# Mutational analysis of a minibinder against a Big-1 domain-containing protein

The target was a Big-1 domain-containing protein from Candidatus Shapirobacteria.

Target sequence (possibly one domain of the protein): MLCGLVIGLVVSSRSVIFQGKASSTNNNSVSVQNSYLFASPLAAKADGQEKIRLTIFLLDSRGLGISHQKVTINAPSSLQLINTQPTTDDTGKAIFDSSSTVATTYQISASTGNQVLPQKVKITFN

Starting binder sequence: QPPITEEEFEKKKAENAEKVKKYVEAKNLGAEDVAKYGLTDEDIEAVVDFFEYMVRYMKQLLQ

Predicted starting complex, target first:
């Protein structure tokens, strides 16, 4: 039940927060299960100018942001990417802005190091 | 900036709980899924804002 970690955090703070809170050790490793990729809007004009923002949170097992980590977007080369904030900030957030002149739907995933986030999004240019 | 209280966090969590649940359950969200899940672009941006808020709260608790 992959969604149980995020649902547990939102619906009940006990499943994620208390797991991290019980540990006094500094856990700096990325938890791809707690990490998320967002795209908004989900569709834009295929004019090479209108942007779809990709936002990534890299979180550890406690739900804390992992800072100073480089994120890579996995997408076909026809997707134009602006590396707005490709390295995570102190909340674990990275930001990319995408555009395309090709009217198509792209399957997007994100990775950090050798770890690929299991969650994906589809963005559509038309 | 004033610290986030547990009461403020629980209120923010409750306000966004349904949106977060929908986003997580969509798994591979695309524009065609908006009507199916009732999850707008504005809802996705609210979820992004909540994730950042949640991380700030967790950081506050563990420092």
């Amino acid at each position: 039940m992959l969604c149980g970690l995020v649902i547990g955090l939102v619906v009940s703070s006990r499943s994620v927060i208390f797991q991290g809170k019980a540990s006094s050790t500094n856990n700096n490793s990325v938890s791809v299960q707690n990490s998320y990729l967002f795209a908004s809007p989900l569709a834009a004009k295929a004019d090479g100018q209108e942007k779809i923002r990709l936002t990534i949170f890299l979180l550890d097992s406690r739900g804390l942001g992992i800072s100073h980590q480089k994120v890579t977007i996995n997408a076909p080369s026809s997707l134009q990417l602006i590396n707005t904030q490709p390295t995570t900030d102190d909340t674990g957030k990275a930001i990319f802005d995408s555009s395309s002149t090709v009217a198509t739907t792209y399957q997007i995933s994100a990775s950090t190091g050798n770890q690929v986030l299991p969650q994906k999004v589809k963005i559509t240019f038309n | 900036q004033p610290p986030i209280t547990e009461e403020e966090f629980e209120k923010k969590k409750a306000e966004n709980a349904e949106k977060v649940k929908k986003y997580v359950e969509a798994k591979n969200l695309g524009a065609e899924d908006v009507a199916k899940y009732g999850l707008t672009d504005e809802d996705i941006e609210a979820v992004v804002d909540f994730f950042e808020y949640m991380v700030r709260y967790m950081k506050q608790l563990l420092q």

All structures and outcomes were computed rather than measured, with each effect taken from a comparison of predicted interfaces.

## Trial 1

With methionine in place of Phe9 and tyrosine in place of Lys21, both in binder helix 1, predicted affinity fell far below that of the starting design. Lys21 had grazed target Ile7, whereas neither new residue made a lasting contact. The binder shifted, and its Tyr23 lost a hydrogen bond to target Gln119, suggesting indirect damage.

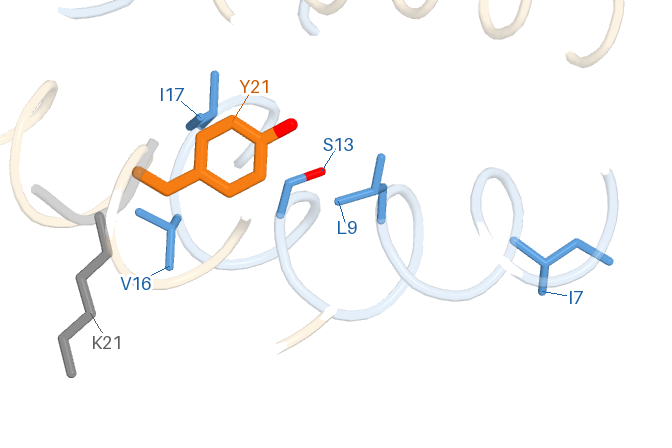
Tyrosine (orange) in place of binder Lys21 (gray), with target residues including Ile7, Leu9 and Val16 in blue. Throughout, dashed lines are the polar contacts of just the one model drawn; the text goes by what most predictions agree on, which may be fewer bonds.

## Trial 2

Leucine in place of Lys27 (helix 1) and leucine in place of Asp41 (helix 2) greatly reduced predicted binding. Leu27 settled against target Phe38 and Val121, but Leu41 gave up the aspartate's hydrogen bonds to target Ser40 and Leu42. In the shifted pose, binder Tyr23 also lost its bonds to target Leu37 and Gln119. The added nonpolar contact apparently could not make up for the disturbed polar ones.

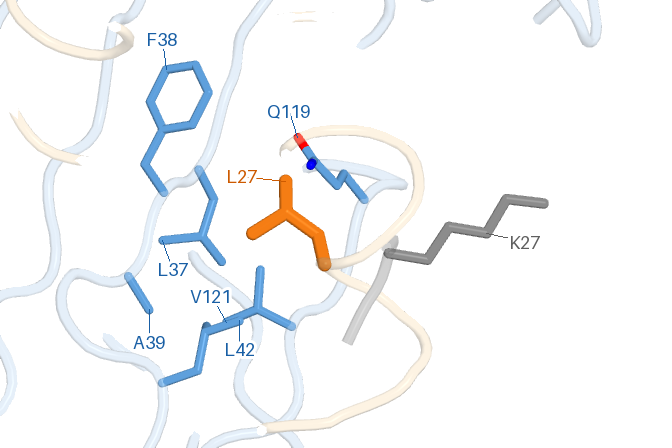
Leucine in place of binder Lys27, with target Phe38 and Val121 and the old binder overlaid on the new pose.

## Trial 3

A variant with arginine in place of Lys27 and glutamate in place of Phe50 (helix 2) scored far below the starting design. Arg27 hydrogen-bonded to target Gln119 and the Leu37 backbone, the very partners that binder Tyr23 lost as the pose moved. Arginine may have displaced the tyrosine. Glu50 lost a marginal contact with target Val10, and its charge may also have disturbed the binder's own packing.

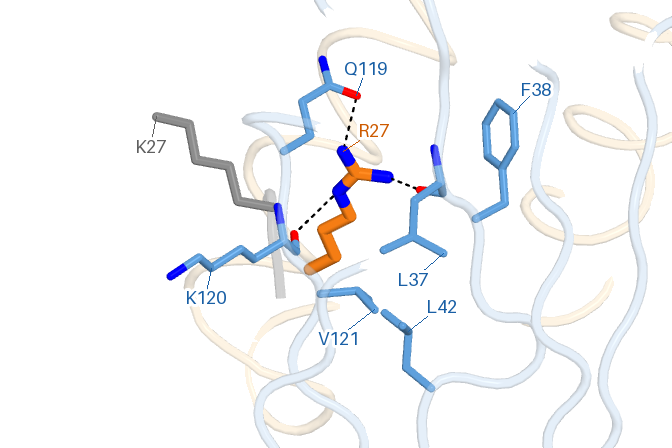
Arginine in place of binder Lys27, with target Leu37 and Gln119 and the old binder overlaid on the new pose.

## Trial 4

Methionine in place of Tyr23 and tyrosine in place of Lys27, both in helix 1, were predicted to destabilize the complex. Met23 still lay against target Phe38 but, lacking a hydroxyl, made no hydrogen bond to target Leu37 or Gln119. Tyr27 reached target Tyr36 and Gln119 in a shifted pose, seemingly without compensating. The starting design remained the current lead.

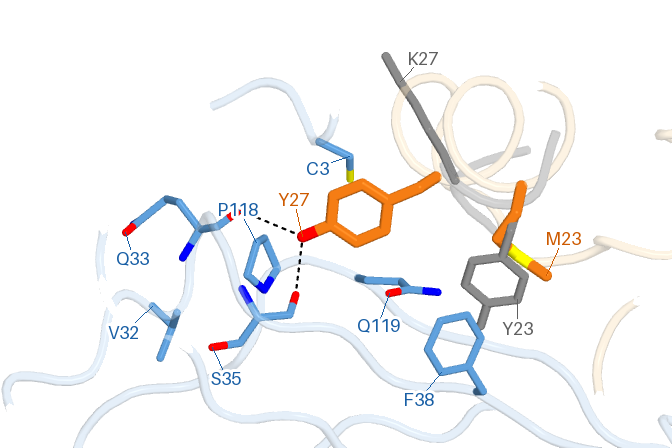
Tyrosine in place of binder Lys27 and methionine in place of Tyr23, with target Gln33, Phe38 and Gln119.

## Trial 5

With leucine in place of Met58 and glutamine in place of Leu62, near the end of helix 2, predicted affinity rose. Met58 had only skimmed the target's Arg62 to Leu64 loop, whereas Leu58 rested on its Gly63. Gln62 preserved the contact with target Leu64, and binder Arg56 gained one with target Thr91. The helix may have fitted these loops better, although neither mutation was tested alone. Both were carried forward.

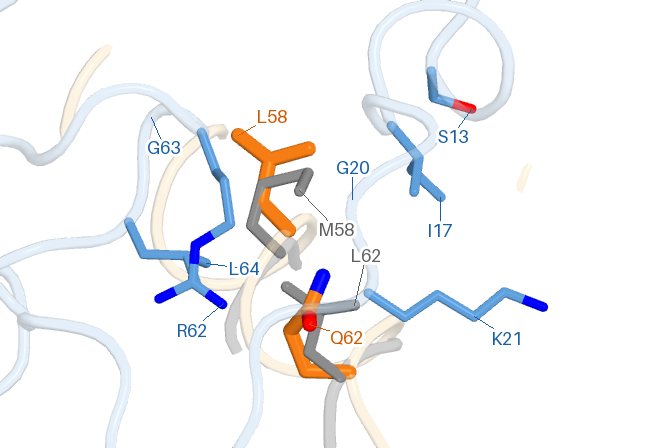
Leucine in place of binder Met58 and glutamine in place of Leu62, with target Arg62, Gly63 and Leu64.

## Trial 6

Asparagine in place of Glu10 (helix 1) and proline in place of Val55 (helix 2) sharply reduced predicted binding relative to the current lead. The contacts explained little: Pro55 touched target Thr91 as valine had, and position 10 lost only a faint contact with target Ser13. Proline lacks the amide hydrogen that a helix needs, so a weakened helix 2 was a plausible cause.

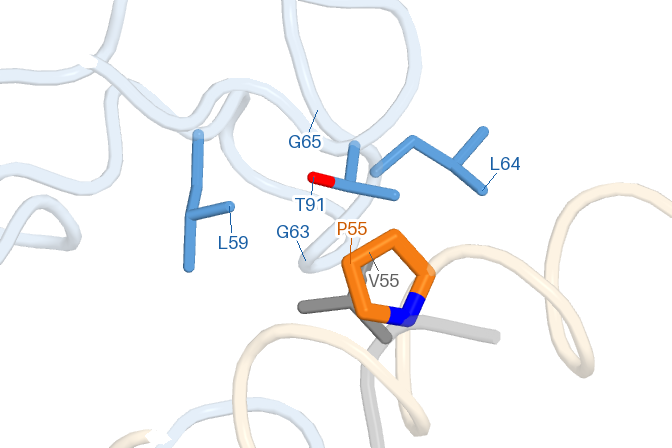
Proline in place of binder Val55, with target Leu59, Leu64 and Thr91.

## Trial 7

A variant with methionine in place of Val34 (connecting loop) and isoleucine in place of Val48 (helix 2) scored above the current lead. Met34 packed against target Leu42, which valine had scarcely reached, and Ile48 retained contact with target Phe38, Thr55 and Phe57. The larger nonpolar side chains probably filled the interface more completely, though their contributions could not be separated. Both joined the current lead.

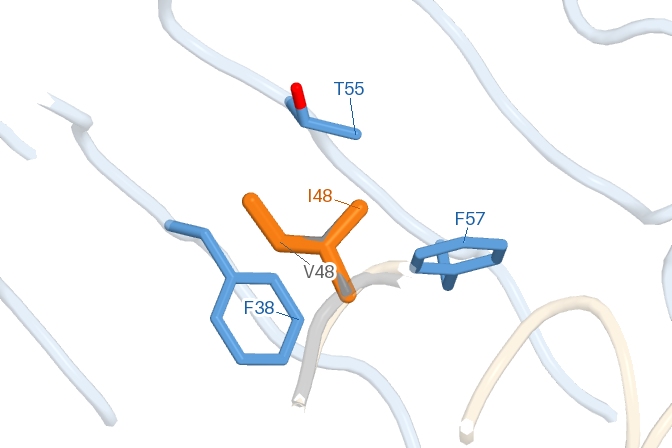
Isoleucine in place of binder Val48, with target Phe38, Thr55 and Phe57.

## Trial 8

Valine in place of Ala31 and glutamate in place of Lys36, both in the binder's loop, were predicted to stabilize the complex. Position 31 left target Leu42 and only brushed target Lys120, while position 36 had no persistent contact before or after. The pose changed, bringing binder Tyr23 and Lys27 against target Tyr36 and letting Lys27 hydrogen-bond to the backbone of target Gln33. The benefit may have come from this repositioning, and both mutations were kept.

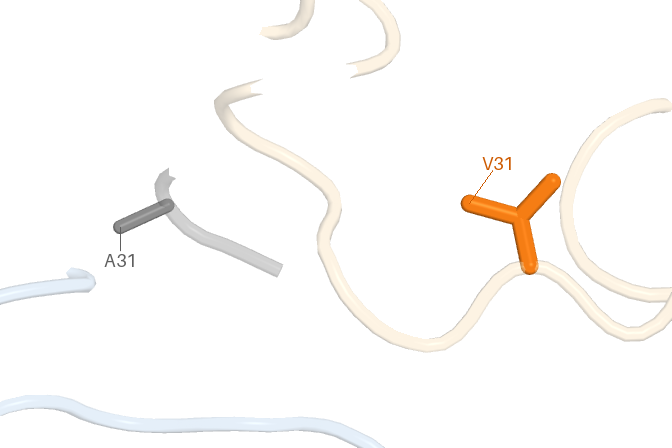
Valine in place of binder Ala31, with the old binder overlaid on the new pose and no target residue close enough to draw.

## Trial 9

Asparagine in place of Glu10 and leucine in place of Ile44 (helix 2) left predicted binding essentially unchanged, and neither was retained. Leu44 held on to target Leu42 but lost target Phe38, while position 10 stayed out of contact. The tolerance of Asn10 here pointed to proline as the likelier problem in trial 6.

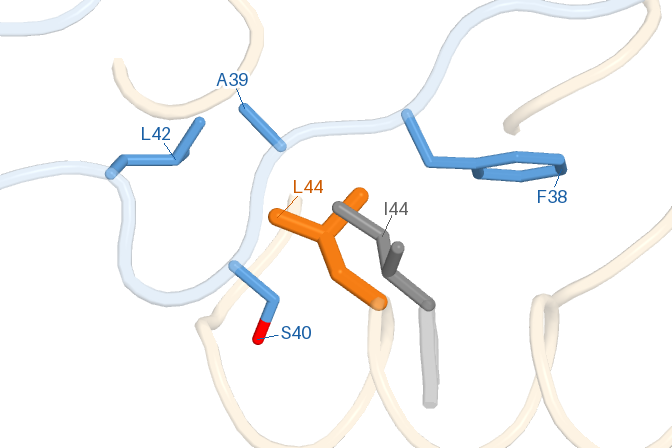
Leucine in place of binder Ile44, with target Phe38, Ser40 and Leu42.

## Trial 10

With isoleucine in place of Val24 (helix 1) and lysine in place of Asp41, the design scored about level with the current lead. Ile24 met target Tyr36 as valine had. Lys41 stayed against target Pro41 but lost the hydrogen bond to the target's Leu42 backbone, which therefore appeared dispensable in this background.

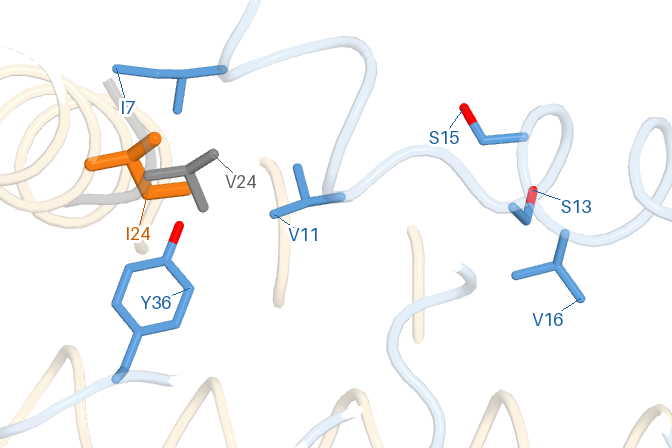
Isoleucine in place of binder Val24, with target Ile7, Val16 and Tyr36.

## Trial 11

Leucine in place of Lys59 and methionine in place of Leu61, both in helix 2, made no appreciable difference to predicted affinity. A salt bridge from Lys59 to target Asp90 became simple packing, and position 61 remained off the interface. Surface salt bridges often contribute little because water competes for the charges, which may have applied here.

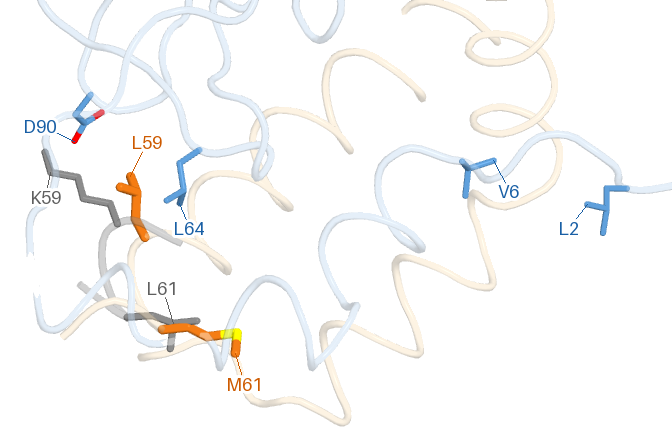
Leucine in place of binder Lys59 and methionine in place of Leu61, with target Leu64 and Asp90.

## Trial 12

With phenylalanine in place of Lys13 (helix 1) and aspartate in place of Gln62, predicted binding was about the same. The pose moved, and binder Asp62 formed a salt bridge with target Arg62 while staying against target Leu64. Phe13 lost the lysine's contact with target Val10. These changes may have cancelled, or each may have been minor.

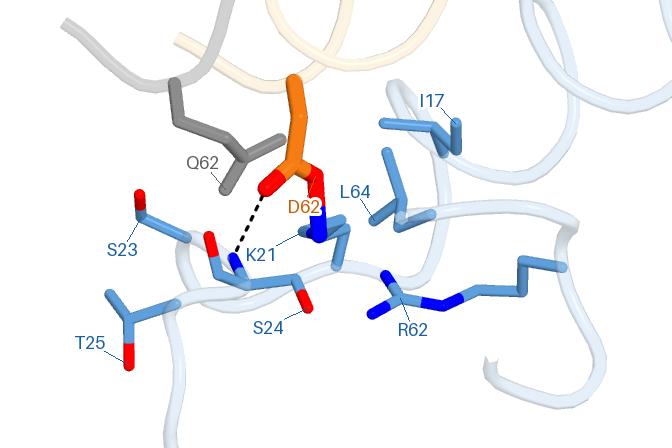
Aspartate in place of binder Gln62, with target Lys21, Arg62 and Leu64.

## Trial 13

Aspartate in place of Lys13 and glutamine in place of Arg56 (helix 2) were predicted neither to stabilize nor to destabilize the complex. In a shifted pose, position 13 exchanged packing against target Val10 for hydrogen bonds with target Ser12 and Ser13. Gln56 still touched target Thr91. Carboxylates pair well with serine hydroxyls, but the cost of shedding water may have offset any gain.

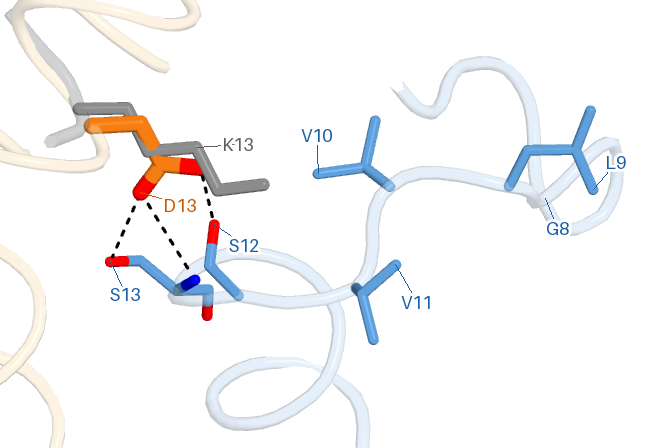
Aspartate in place of binder Lys13, with target Val10, Ser12 and Ser13.

## Trial 14

A variant with leucine in place of Val24 and isoleucine in place of Leu61 scored on a par with the current lead. Leu24 kept target Tyr36 and added target Leu5, while Ile61 just reached target Ile17. Binder Arg56 parted from target Thr91. Extra nonpolar contact with the target's N-terminal segment thus brought no evident net advantage.

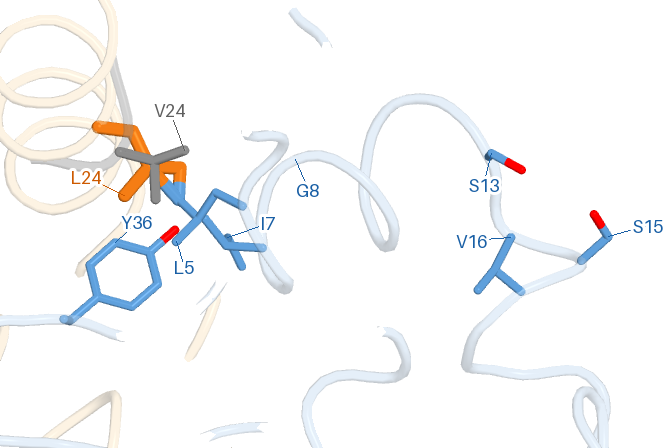
Leucine in place of binder Val24, with target Leu5, Ile7 and Tyr36.

## Trial 15

With tyrosine in place of Glu10 and tyrosine in place of Lys59, predicted affinity held steady. Tyr10 found no stable partner. Tyr59 gave up the salt bridge to target Asp90, instead lying against target Gly65 and hydrogen-bonding to its backbone, which glycine leaves accessible. As in trial 11, the charge pair seemed replaceable.

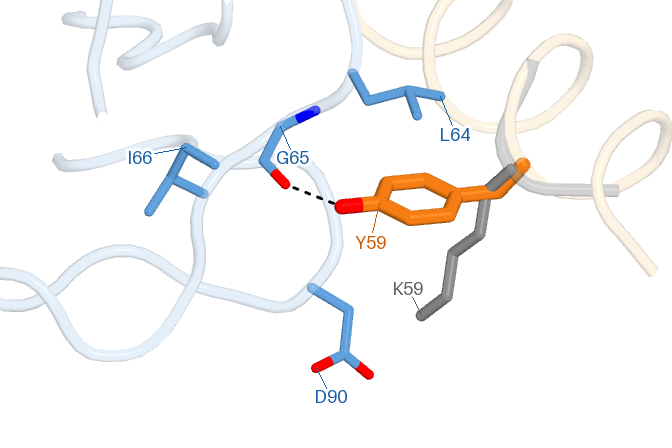
Tyrosine in place of binder Lys59, with target Gly65 and Asp90.

## Trial 16

Glutamine in place of Glu10 and glutamate in place of Ile48 left predicted binding much as it was. Glu48 maintained the packing against target Phe38 and Thr55 and hydrogen-bonded to the latter, while binder Glu45 lost its bond to target Ser40. Gln10 made no lasting contact. The threonine's hydroxyl may have let this partly aromatic patch accommodate a charge.

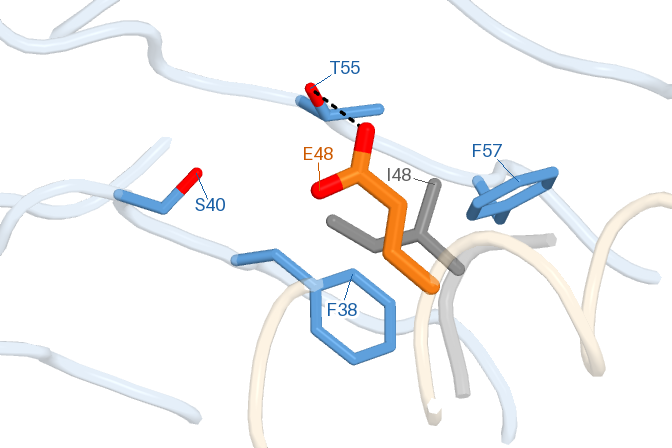
Glutamate in place of binder Ile48, with target Phe38, Ser40, Thr55 and Phe57.

## Trial 17

Proline in place of Glu32 (loop) and glutamine in place of Val55 had no clear effect on predicted affinity. Pro32 lost a hydrogen bond to target Gln107 but kept the backbone pairing with target Lys122. Gln55 bonded to the backbone of target Gly63 and Gly65. The pose shifted and binder contacts from Lys59 and Gln62 were lost, perhaps balancing those gains.

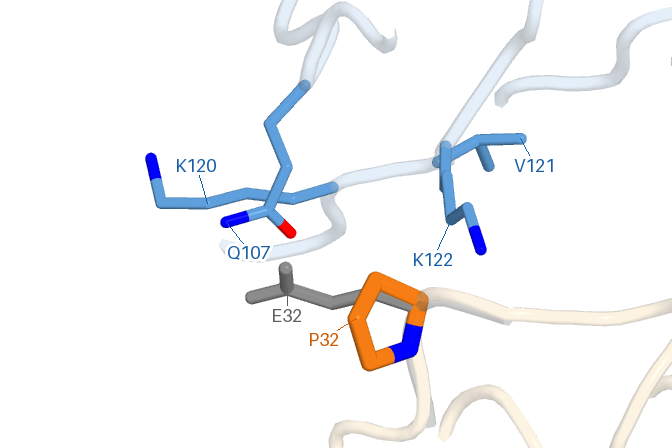
Proline in place of binder Glu32, with target Gln107, Lys120, Val121 and Lys122.

## Trial 18

With leucine in place of Met34 and asparagine in place of Val55, the design scored about the same as the current lead. Leu34 reproduced methionine's packing against target Leu42 and Val121, consistent with a site that accepts either nonpolar side chain. Asn55 stayed on target Thr91 and bonded to the target's Gly65 backbone, while binder Arg56 and Gln62 lost their packing contacts.

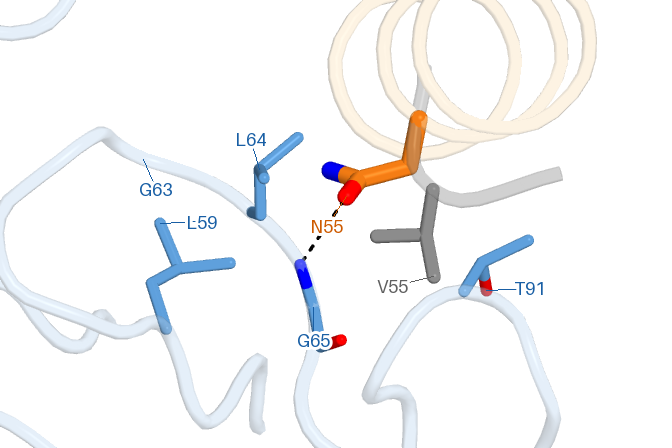
Asparagine in place of binder Val55, with target Gly65 and Thr91.

## Trial 19

Histidine in place of Asp33 (loop) and methionine in place of Leu61 left predicted binding effectively unchanged. His33 leaned on target Lys122, which aspartate had hardly touched, and Met61 again had no steady partner. Closer packing may have been offset by the removal of a negative charge near that lysine.

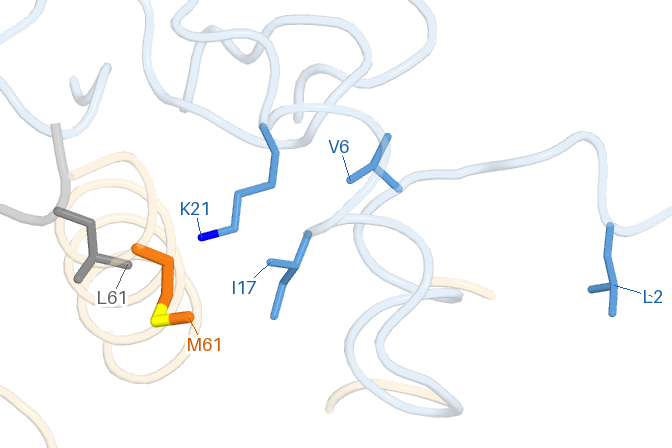
Methionine in place of binder Leu61, with target Leu2, Val6, Ile17 and Lys21.

## Final design

The best design came from trial 8 and scored far above the starting binder, with a confidently predicted interface. It carried Leu58 and Gln62 from trial 5, Met34 and Ile48 from trial 7, and Val31 and Glu36 from trial 8.

Final binder sequence: QPPITEEEFEKKKAENAEKVKKYVEAKNLGVEDMAEYGLTDEDIEAVIDFFEYMVRYLKQLQQ

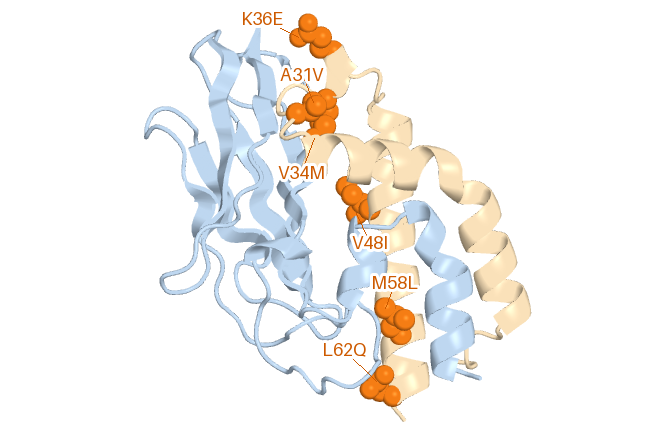
The whole final complex, with the target pale blue, the binder pale orange and side chains that differ from the start as orange spheres.

## What the predictions favored

The predictions favored nonpolar coverage of the target's aromatic strand residues Tyr36, Phe38 and Phe57, supplied by binder Tyr23, Val24, Ile44, Val47, Ile48 and Phe51. Similar aliphatic side chains were tolerated at binder positions 24 and 44, and even glutamate at 48. Methionine or leucine at binder position 34 extended this coverage to target Leu42 and Val121.

Polar contacts surrounded this core. Binder Tyr23 hydrogen-bonded to target Leu37 and Gln119, binder Lys27 to target Gln33, and the backbone of binder residue 32 to target Lys122, while binder Glu52 formed a salt bridge with target Lys93. Binder positions 10, 13 and 59 accepted varied chemistry, and position 55 took valine or an amide, but extra peripheral hydrogen bonds or salt bridges brought no net rise in predicted affinity.

The predictions disfavored variants that broke the bond from binder Tyr23 to target Gln119, including all that replaced binder Lys27, as well as the variant with proline inside helix 2. Because mutations were always made in pairs, these assignments remained inferences. The favored binder kept tyrosine at 23, lysine at 27 and an uninterrupted helix 2 with a nonpolar face toward the target's strands.